Client: My target is AlkR, an HTH-type transcriptional regulator from Actinomycetes, or possibly one domain of it: MSRRSFARHFRSATGTSPHAWLRDQRLSLAEELLETTGLSIEQIATRVGYRHAAILREQFAARRGVSPSAYRRTFRRA

My starting nanobody is: DVQLQASGGGSVQAGGSLRLSCVASQNIFYRSGAGWYRQVPGSQRERVALIAGGKIRYAGSVEGRFTISRDNAKNSIYLQMNNLKPEDSAVYYCRADGDKDYWGQGTQVTVSS

A model of the two together, with the target as the first chain:
């Protein structure tokens, strides 16, 4: 199966590309960790599969519309 | 510096509706955490409705009755309050979390039974 064929089948089954799906899963986990833990942005980035905090900050801001820190300050639980 | 102006409070009978507005002096809401909080005398400010990016969260006591919205073109957030109850009576404050923490001066909501 070619990469183009796999991506087509994945999109048919899930409604998105494999890359976009994985990105959304990582960012959703980051949201949960931001709300429920005191982990640093660097620790969260590593936990969700990014090499550096800068990558998480960039991807989170691009896809969620606010920084990870602003998200945490708004939604953190106690 | 950013200033927030809250308005739209007033007196209403139980079961009624009000719409609060909060206007910022600069375009701040598009990339900030923001929300509405309320306080009765002698108590701490409590969260009512919060928005950041595309996510919204409500206090359980107001979910289904209150709706927060954001209009970035008007530098504003709003709180539509339906089916108001006497326990909703409070001073309502808007907040924006930009380069620092900004608060509106508050607007009084009074719900009579």
């Amino acid at each position: 199966m070619s990469r183009r064929s796999f991506a087509r089948h994945f999109r048919s089954a899930t409604g998105t590309s494999p890359h976009a799906w994985l990105r959304d899963q990582r960012l959703s986990l980051a949201e949960e960790l931001l709300e429920t833990t005191g982990l640093s942005i660097e620790q969260i980035a590593t936990r969700v599969g990014y090499r550096h905090a800068a990558i998480l900050r960039e991807q989170f801001a691009a896809r969620r519309g606010v920084s990870p820190s602003a998200y945490r300050r708004t939604f953190r639980r106690a | 510096d950013v200033q927030l102006q809250a308005s739209g409070g007033g007196s209403v009978q139980a079961g009624g509706s009000l719409r609060l507005s909060c206007v910022a002096s600069q375009n701040i809401f598009y990339r900030s955490g923001a929300g509405w909080y309320r306080q009765v005398p002698g108590s701490q400010r409590e969260r009512v409705a919060l928005i950041a990016g595309g996510k919204i969260r409500y206090a359980g006591s107001v979910e289904g009755r209150f709706t927060i919205s954001r209009d970035n073109a008007k530098n504003s957030i709003y709180l539509q309050m339906n089916n108001l109850k006497p326990e909703d009576s409070a001073v309502y404050y808007c907040r924006a979390d930009g380069d620092k923490d900004y608060w509106g001066q508050g607007t009084q909501v009074t719900v009579s039974s």

Where does it sit?

Consultant: On a mostly helical patch of the target, comprising Glu31, Glu35 and much of the arginine-rich stretch from Arg63 to Arg77. Numbering is sequential along each chain, not by an antibody scheme. All structures and binding outcomes here are computed, not measured.

Client: Each step starts from the best design so far, the parent. In CDR1, Arg31 grazes target Gly65 and Val66. Is Arg31→Leu likely to harm binding?

Consultant: Yes, it is likely harmful, so the parent stays. Leucine packs against both loop residues, so the contacts don't explain the decline.

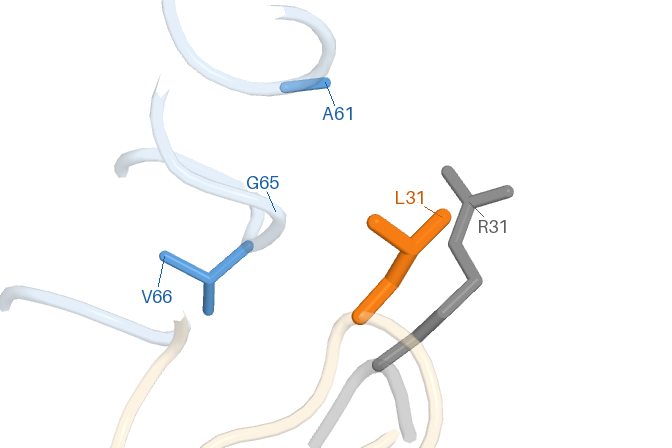
Arg31→Leu near Ala61, Gly65 and Val66, with the old side chain gray, the new one orange and target residues blue. Throughout, dashed lines are the polar contacts of just the one model drawn; a bond that most other predictions lack is treated as absent in the text.

Client: Lys100 in CDR3 has no lasting target contact. Is Lys100→Arg expected to increase affinity?

Consultant: No change is expected, and lysine stays. Arginine keeps the charge and finds no partner either.

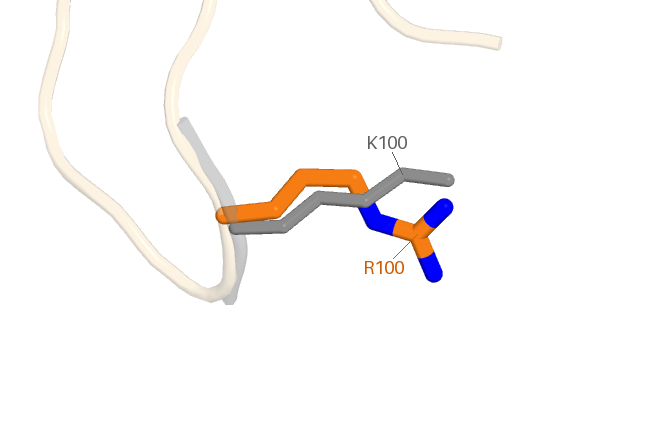
Lys100→Arg, with no target residue close enough to draw.

Client: Gly54 in CDR2 brushes target Arg64. Would Gly54→Glu make a stronger or weaker binder?

Consultant: Neither; it is predicted to be comparable and isn't kept. Glutamate forms no salt bridge with Arg64, which may be why its charge adds nothing. Binder Ala52 also loses its packing against target Val66.

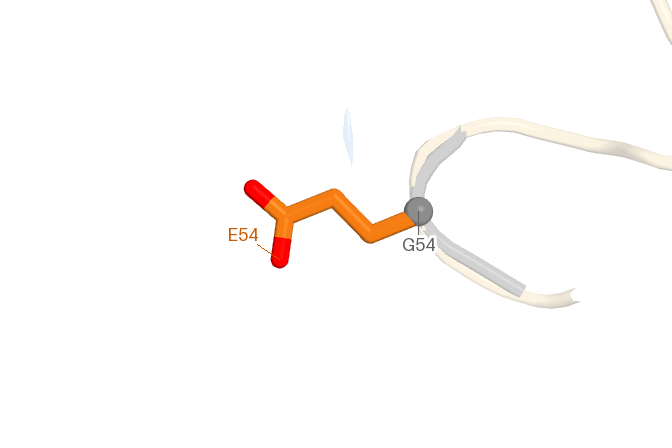
Gly54→Glu, with no target residue within drawing range.

Client: Nearby, Ala52 rests against target Val66, Thr74 and Phe75, while Gly53 skims Arg64 and Val66. What would you anticipate from Ala52→Met with Gly53→Phe?

Consultant: A large predicted decline, with no reliable placement of the binder. There is probably too little room for such bulk, though either replacement could be responsible.

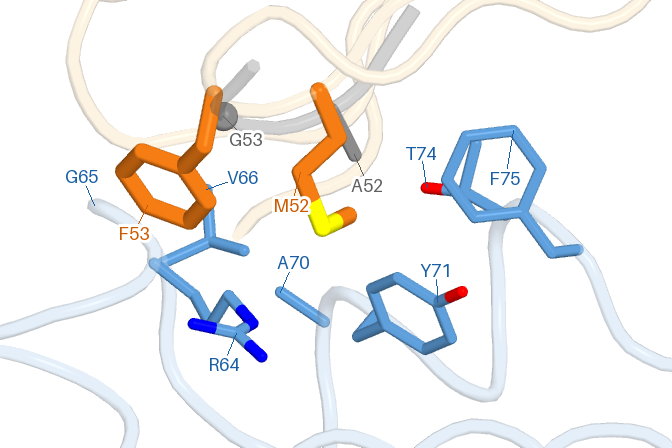
Ala52→Met and Gly53→Phe overlaid on the parent's pose, near target Val66, Thr74 and Phe75.

Client: Asp101 in CDR3 makes no steady contact. Is Asp101→Glu likely to be harmful?

Consultant: No, it is likely beneficial, and this becomes the parent. The longer acid just reaches target Arg73. Binder Asp97 loses its Arg73 salt bridge but gains a hydrogen bond and packing with target Thr74. That rearrangement may explain the gain, although binder Ala52 and Lys55 stop packing against target Val66 and Tyr71, respectively.

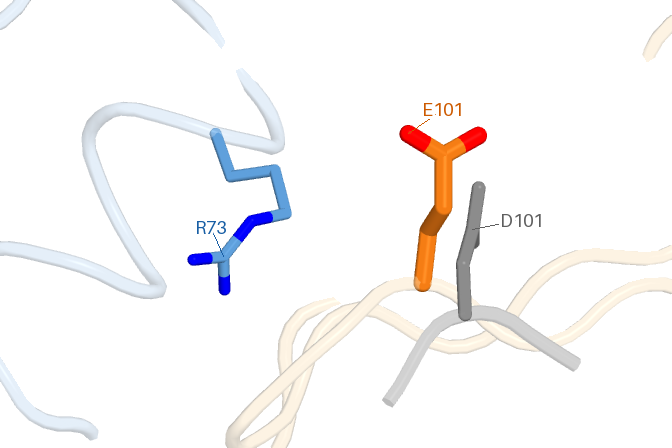
Asp101→Glu beside target Arg73.

Client: Gly54 and Glu101 lightly touch target Arg64 and Arg73, respectively. Is Gly54→Ser with Glu101→Tyr expected to increase affinity?

Consultant: Yes, an increase is expected, and both carry forward. Ser54 hydrogen-bonds to Arg64's backbone through its own backbone and its hydroxyl. Tyr101 lies against Arg73 and bonds to its backbone. Binder Lys55 now packs against target Arg64 and Tyr71 but loses its Glu35 salt bridge, and binder Asp97 stops packing against Arg73. Gripping the backbone at two places plausibly helps, but neither replacement can take sole credit.

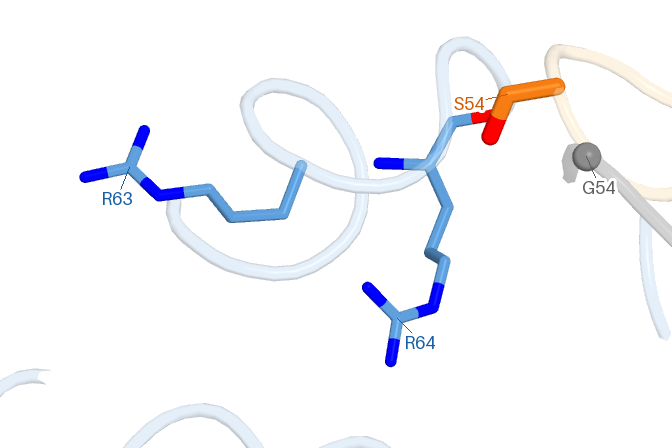
Gly54→Ser beside target Arg63 and Arg64.

Client: Ala34 in CDR1 grazes target Thr74, and Tyr101 holds Arg73. Would Ala34→Pro with Tyr101→Gln bind more strongly or weakly?

Consultant: Far more weakly, by prediction, with no dependable pose. Proline may distort its strand, losing the aromatic ring may matter, or both.

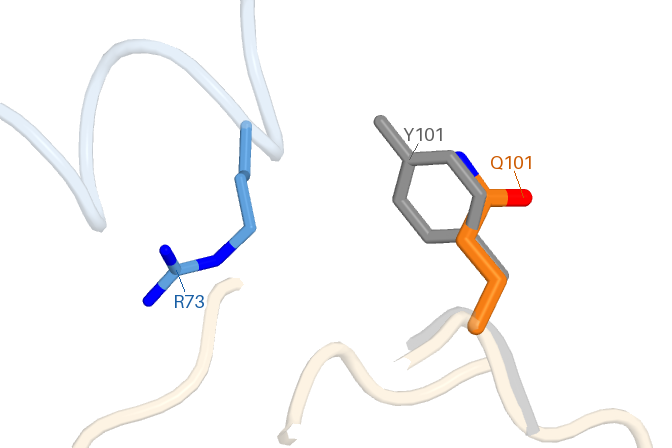
Tyr101→Gln overlaid on the parent's pose, beside target Arg73.

Client: Leu50 in CDR2 nestles against target Thr74 and Phe75. What would you anticipate from Leu50→Pro?

Consultant: A steep decline in predicted binding. Proline keeps Phe75 but loses Thr74, and binder Lys55 comes off target Arg64. Proline probably covers this patch less well and strains the backbone.

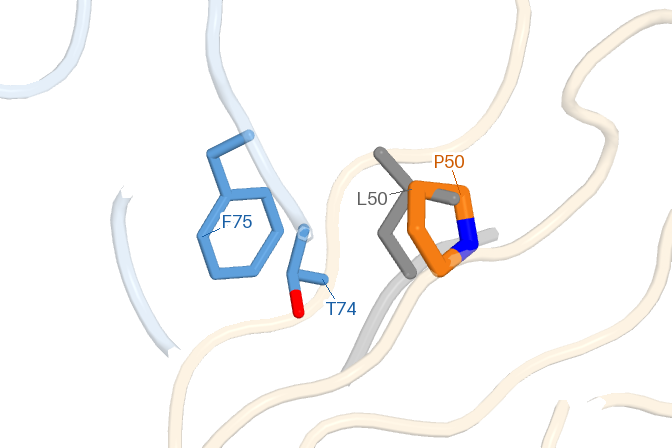
Leu50→Pro against target Thr74 and Phe75.

Client: Ser54 and Tyr101 bond to the target backbone at Arg64 and Arg73. Is Ser54→Arg with Tyr101→Met likely to be harmful?

Consultant: Yes, likely very harmful. Arg54 keeps the backbone-to-backbone bond and reaches target Arg63's backbone, but Met101 has no steady contact. The cause could be the lost tyrosine or the added positive charge beside two target arginines.

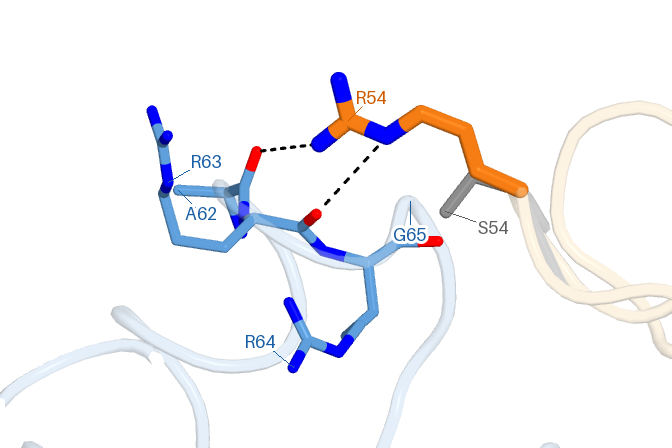
Ser54→Arg near target Ala62, Arg63, Arg64 and Gly65.

Client: Leu50 covers target Thr74 and Phe75, and Gly53 skims Arg64 through Val66. Is Leu50→Arg with Gly53→Asp expected to raise affinity?

Consultant: No, a large decrease is expected, and the binder's position becomes uncertain. Both replacements put charge where shedding water may be costly.

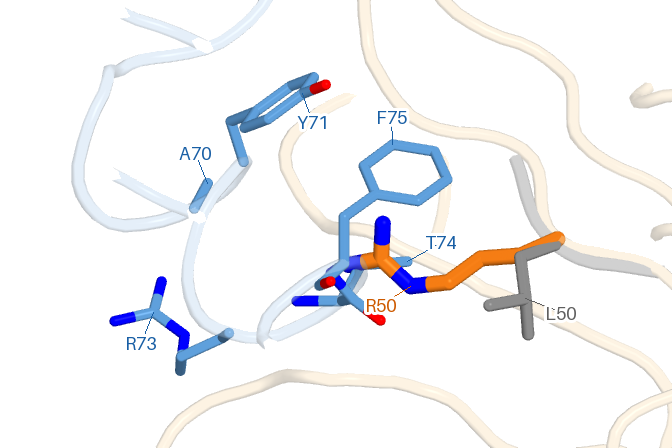
Leu50→Arg overlaid on the parent's pose, near target Tyr71, Thr74 and Phe75.

Client: Tyr30 in CDR1 brushes target Gly65, while Asp97 bonds to and packs against Thr74. Would Tyr30→Ala with Asp97→Ser be stronger or weaker?

Consultant: Much weaker in the prediction, without a convincing pose. Serine may be too short to reach Thr74, or the tyrosine may support its own loop.

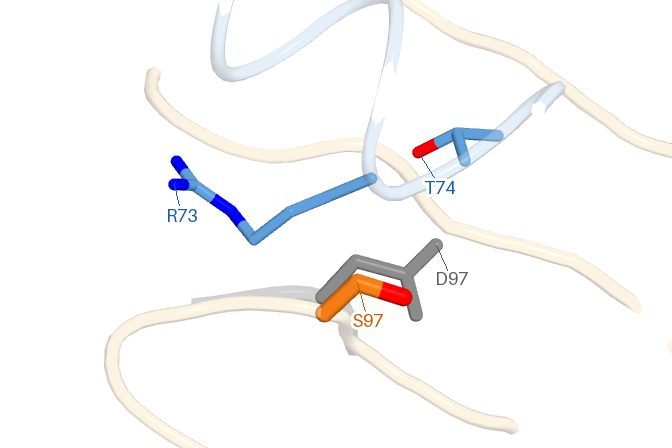
Asp97→Ser overlaid on the parent's pose, beside target Arg73 and Thr74.

Client: Gly53 lies lightly along target Arg64 through Val66, and Tyr101 engages Arg73. What would you anticipate from Gly53→Tyr with Tyr101→Asn?

Consultant: A large computed decline, leaving no trustworthy contacts to read. A ring at 53 may crowd the target loop, while asparagine offers Arg73 less surface.

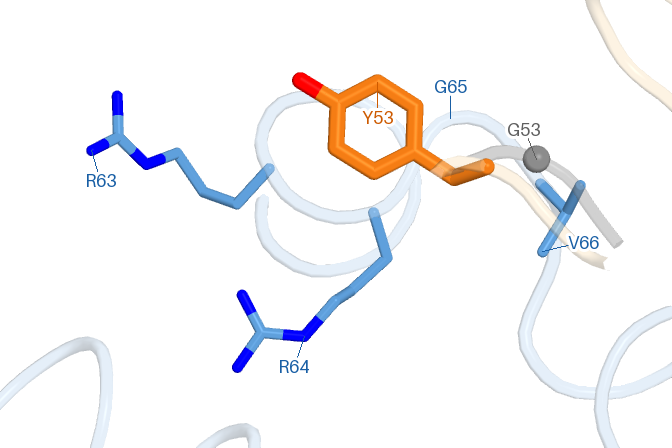
Gly53→Tyr near target Arg63, Arg64, Gly65 and Val66.

Client: Ser54 bonds to target Arg64. Arg57, also in CDR2, forms a salt bridge with target Glu35, leans on Phe75 and sits near positively charged Arg77. Is Ser54→Met with Arg57→Lys likely to be harmful?

Consultant: No, likely neutral, so the parent stays. Met54 keeps the backbone-to-backbone bond and packs against target Arg63 and Arg64. Lys57 retains the salt bridge and packing, so the essentials seem preserved.

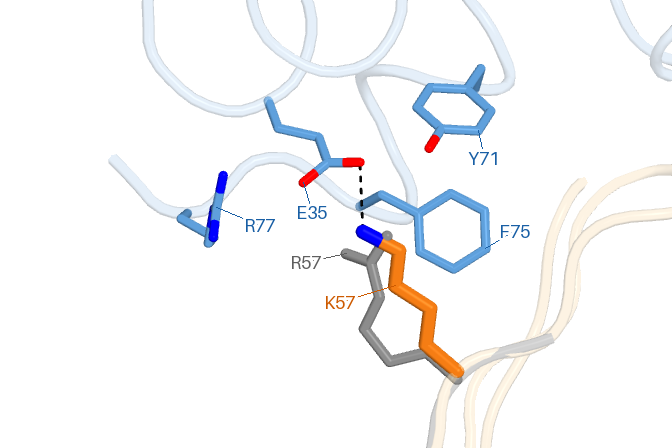
Arg57→Lys among target Glu35, Tyr71, Phe75 and Arg77.

Client: Ser54 bonds twice to target Arg64's backbone. Is Ser54→Gln expected to increase affinity?

Consultant: No change is expected, and serine stays. Glutamine keeps the bond between backbones and packs against Arg64, suggesting that the hydroxyl is replaceable.

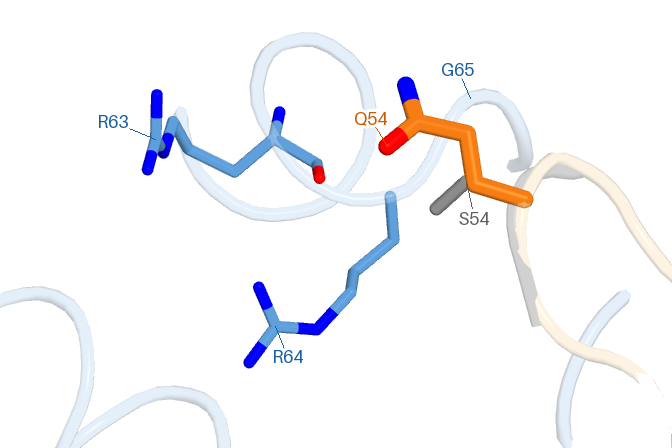
Ser54→Gln near target Arg63, Arg64 and Gly65.

Client: Arg57 contacts target Glu35 and Phe75. Would Arg57→Lys alone be stronger or weaker?

Consultant: Neither; predicted binding is comparable, and arginine stays. Lysine makes both contacts, so either long, positive side chain seems adequate. Moving the charge away from target Arg77 brings no evident gain.

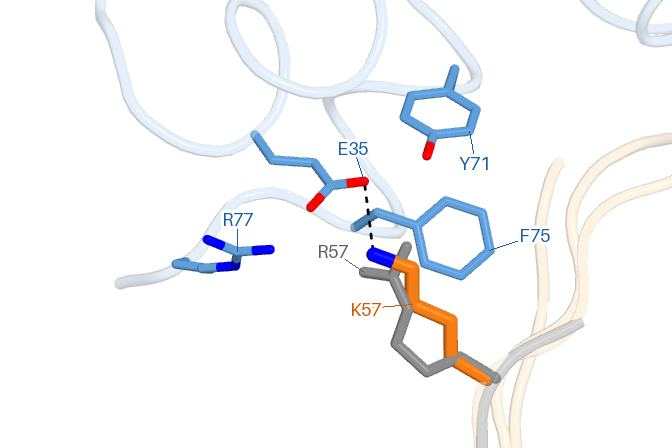
Arg57→Lys with target Glu35, Tyr71, Phe75 and Arg77.

Client: In CDR1, Tyr30 grazes target Gly65, and Gly33 grazes Thr74. What would you anticipate from Tyr30→Thr with Gly33→Arg?

Consultant: A sharp predicted decline, with no settled pose. Arginine may be too bulky and too positive here, though losing Tyr30 could also contribute.

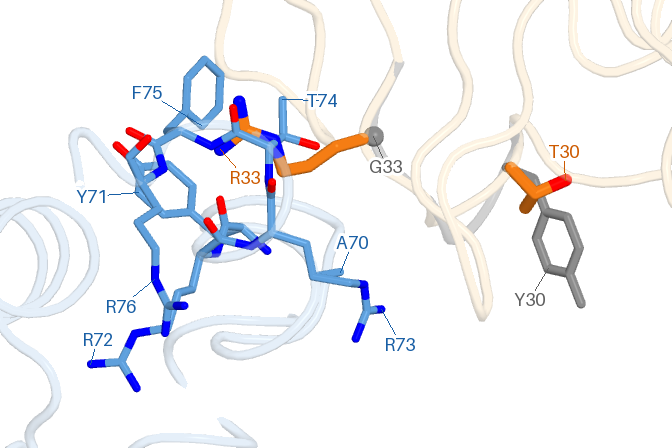
Gly33→Arg and Tyr30→Thr overlaid on the parent's pose, near target Ala70 through Arg76.

Client: Ile51 in CDR2 only brushes target Thr74 and Phe75. Is Ile51→Asp likely to be harmful?

Consultant: Yes, likely very harmful. Aspartate grazes only Thr74. Binder Leu50 loses its Thr74 packing and Ser54 loses one bond to target Arg64, although binder Lys55 regains its Glu35 salt bridge and some new packing appears. Isoleucine here usually faces the nanobody's core, so a charge probably unsettles CDR2.

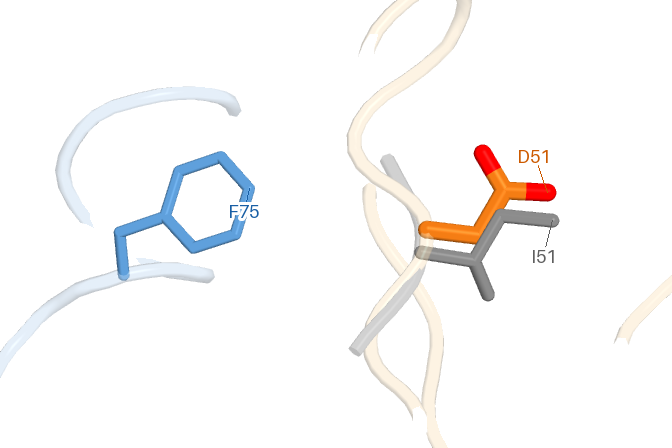
Ile51→Asp near target Phe75.

Client: Which design comes out best?

Consultant: The one carrying Gly54→Ser and Asp101→Tyr, the latter reached through glutamate. It is predicted to bind far better than the start, with moderate confidence in its interface: DVQLQASGGGSVQAGGSLRLSCVASQNIFYRSGAGWYRQVPGSQRERVALIAGSKIRYAGSVEGRFTISRDNAKNSIYLQMNNLKPEDSAVYYCRADGDKYYWGQGTQVTVSS

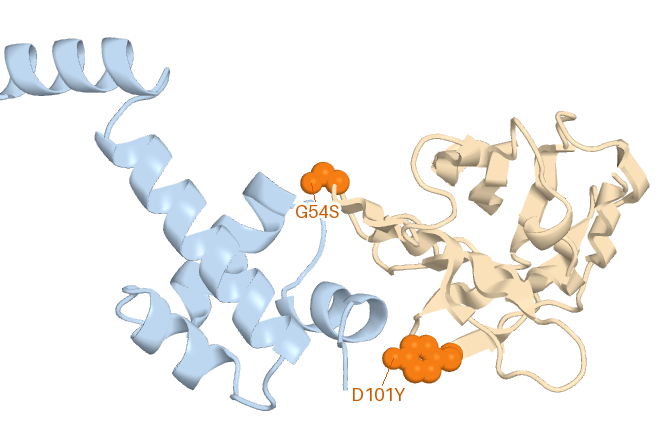
The final complex, with the target pale blue, the binder pale orange, and binder Ser54 and Tyr101 as orange spheres.

Client: What does this target want from a binder?

Consultant: The predictions favor compact hydrophobic packing on target Thr74 and Phe75, supplied by binder Leu50 and Ala52. Beside it, long positive side chains at binder positions 55 and 57 pair with target Glu31 and Glu35, and lysine or arginine serves at 57. Binder Asp97 offers a hydrogen bond to Thr74.

The target's arginines are held largely by their backbones: Arg64 by binder position 54, Arg73 by Gly98 and Tyr101, and Arg76 by framework Arg47. Position 54 accepts serine, glutamine or, alongside Lys57, methionine. Tyrosine looks preferable at 101, although it never changes alone, and the roles of Arg47 and Lys55 rest on modelled contacts only.

The predictions disfavor leucine at binder position 31, proline at 50 and aspartate at 51. Paired replacements also suggest keeping Tyr30 and Asp97, and avoiding bulk or charge at 33, 52 and 53, proline at 34, and arginine at 50 or 54.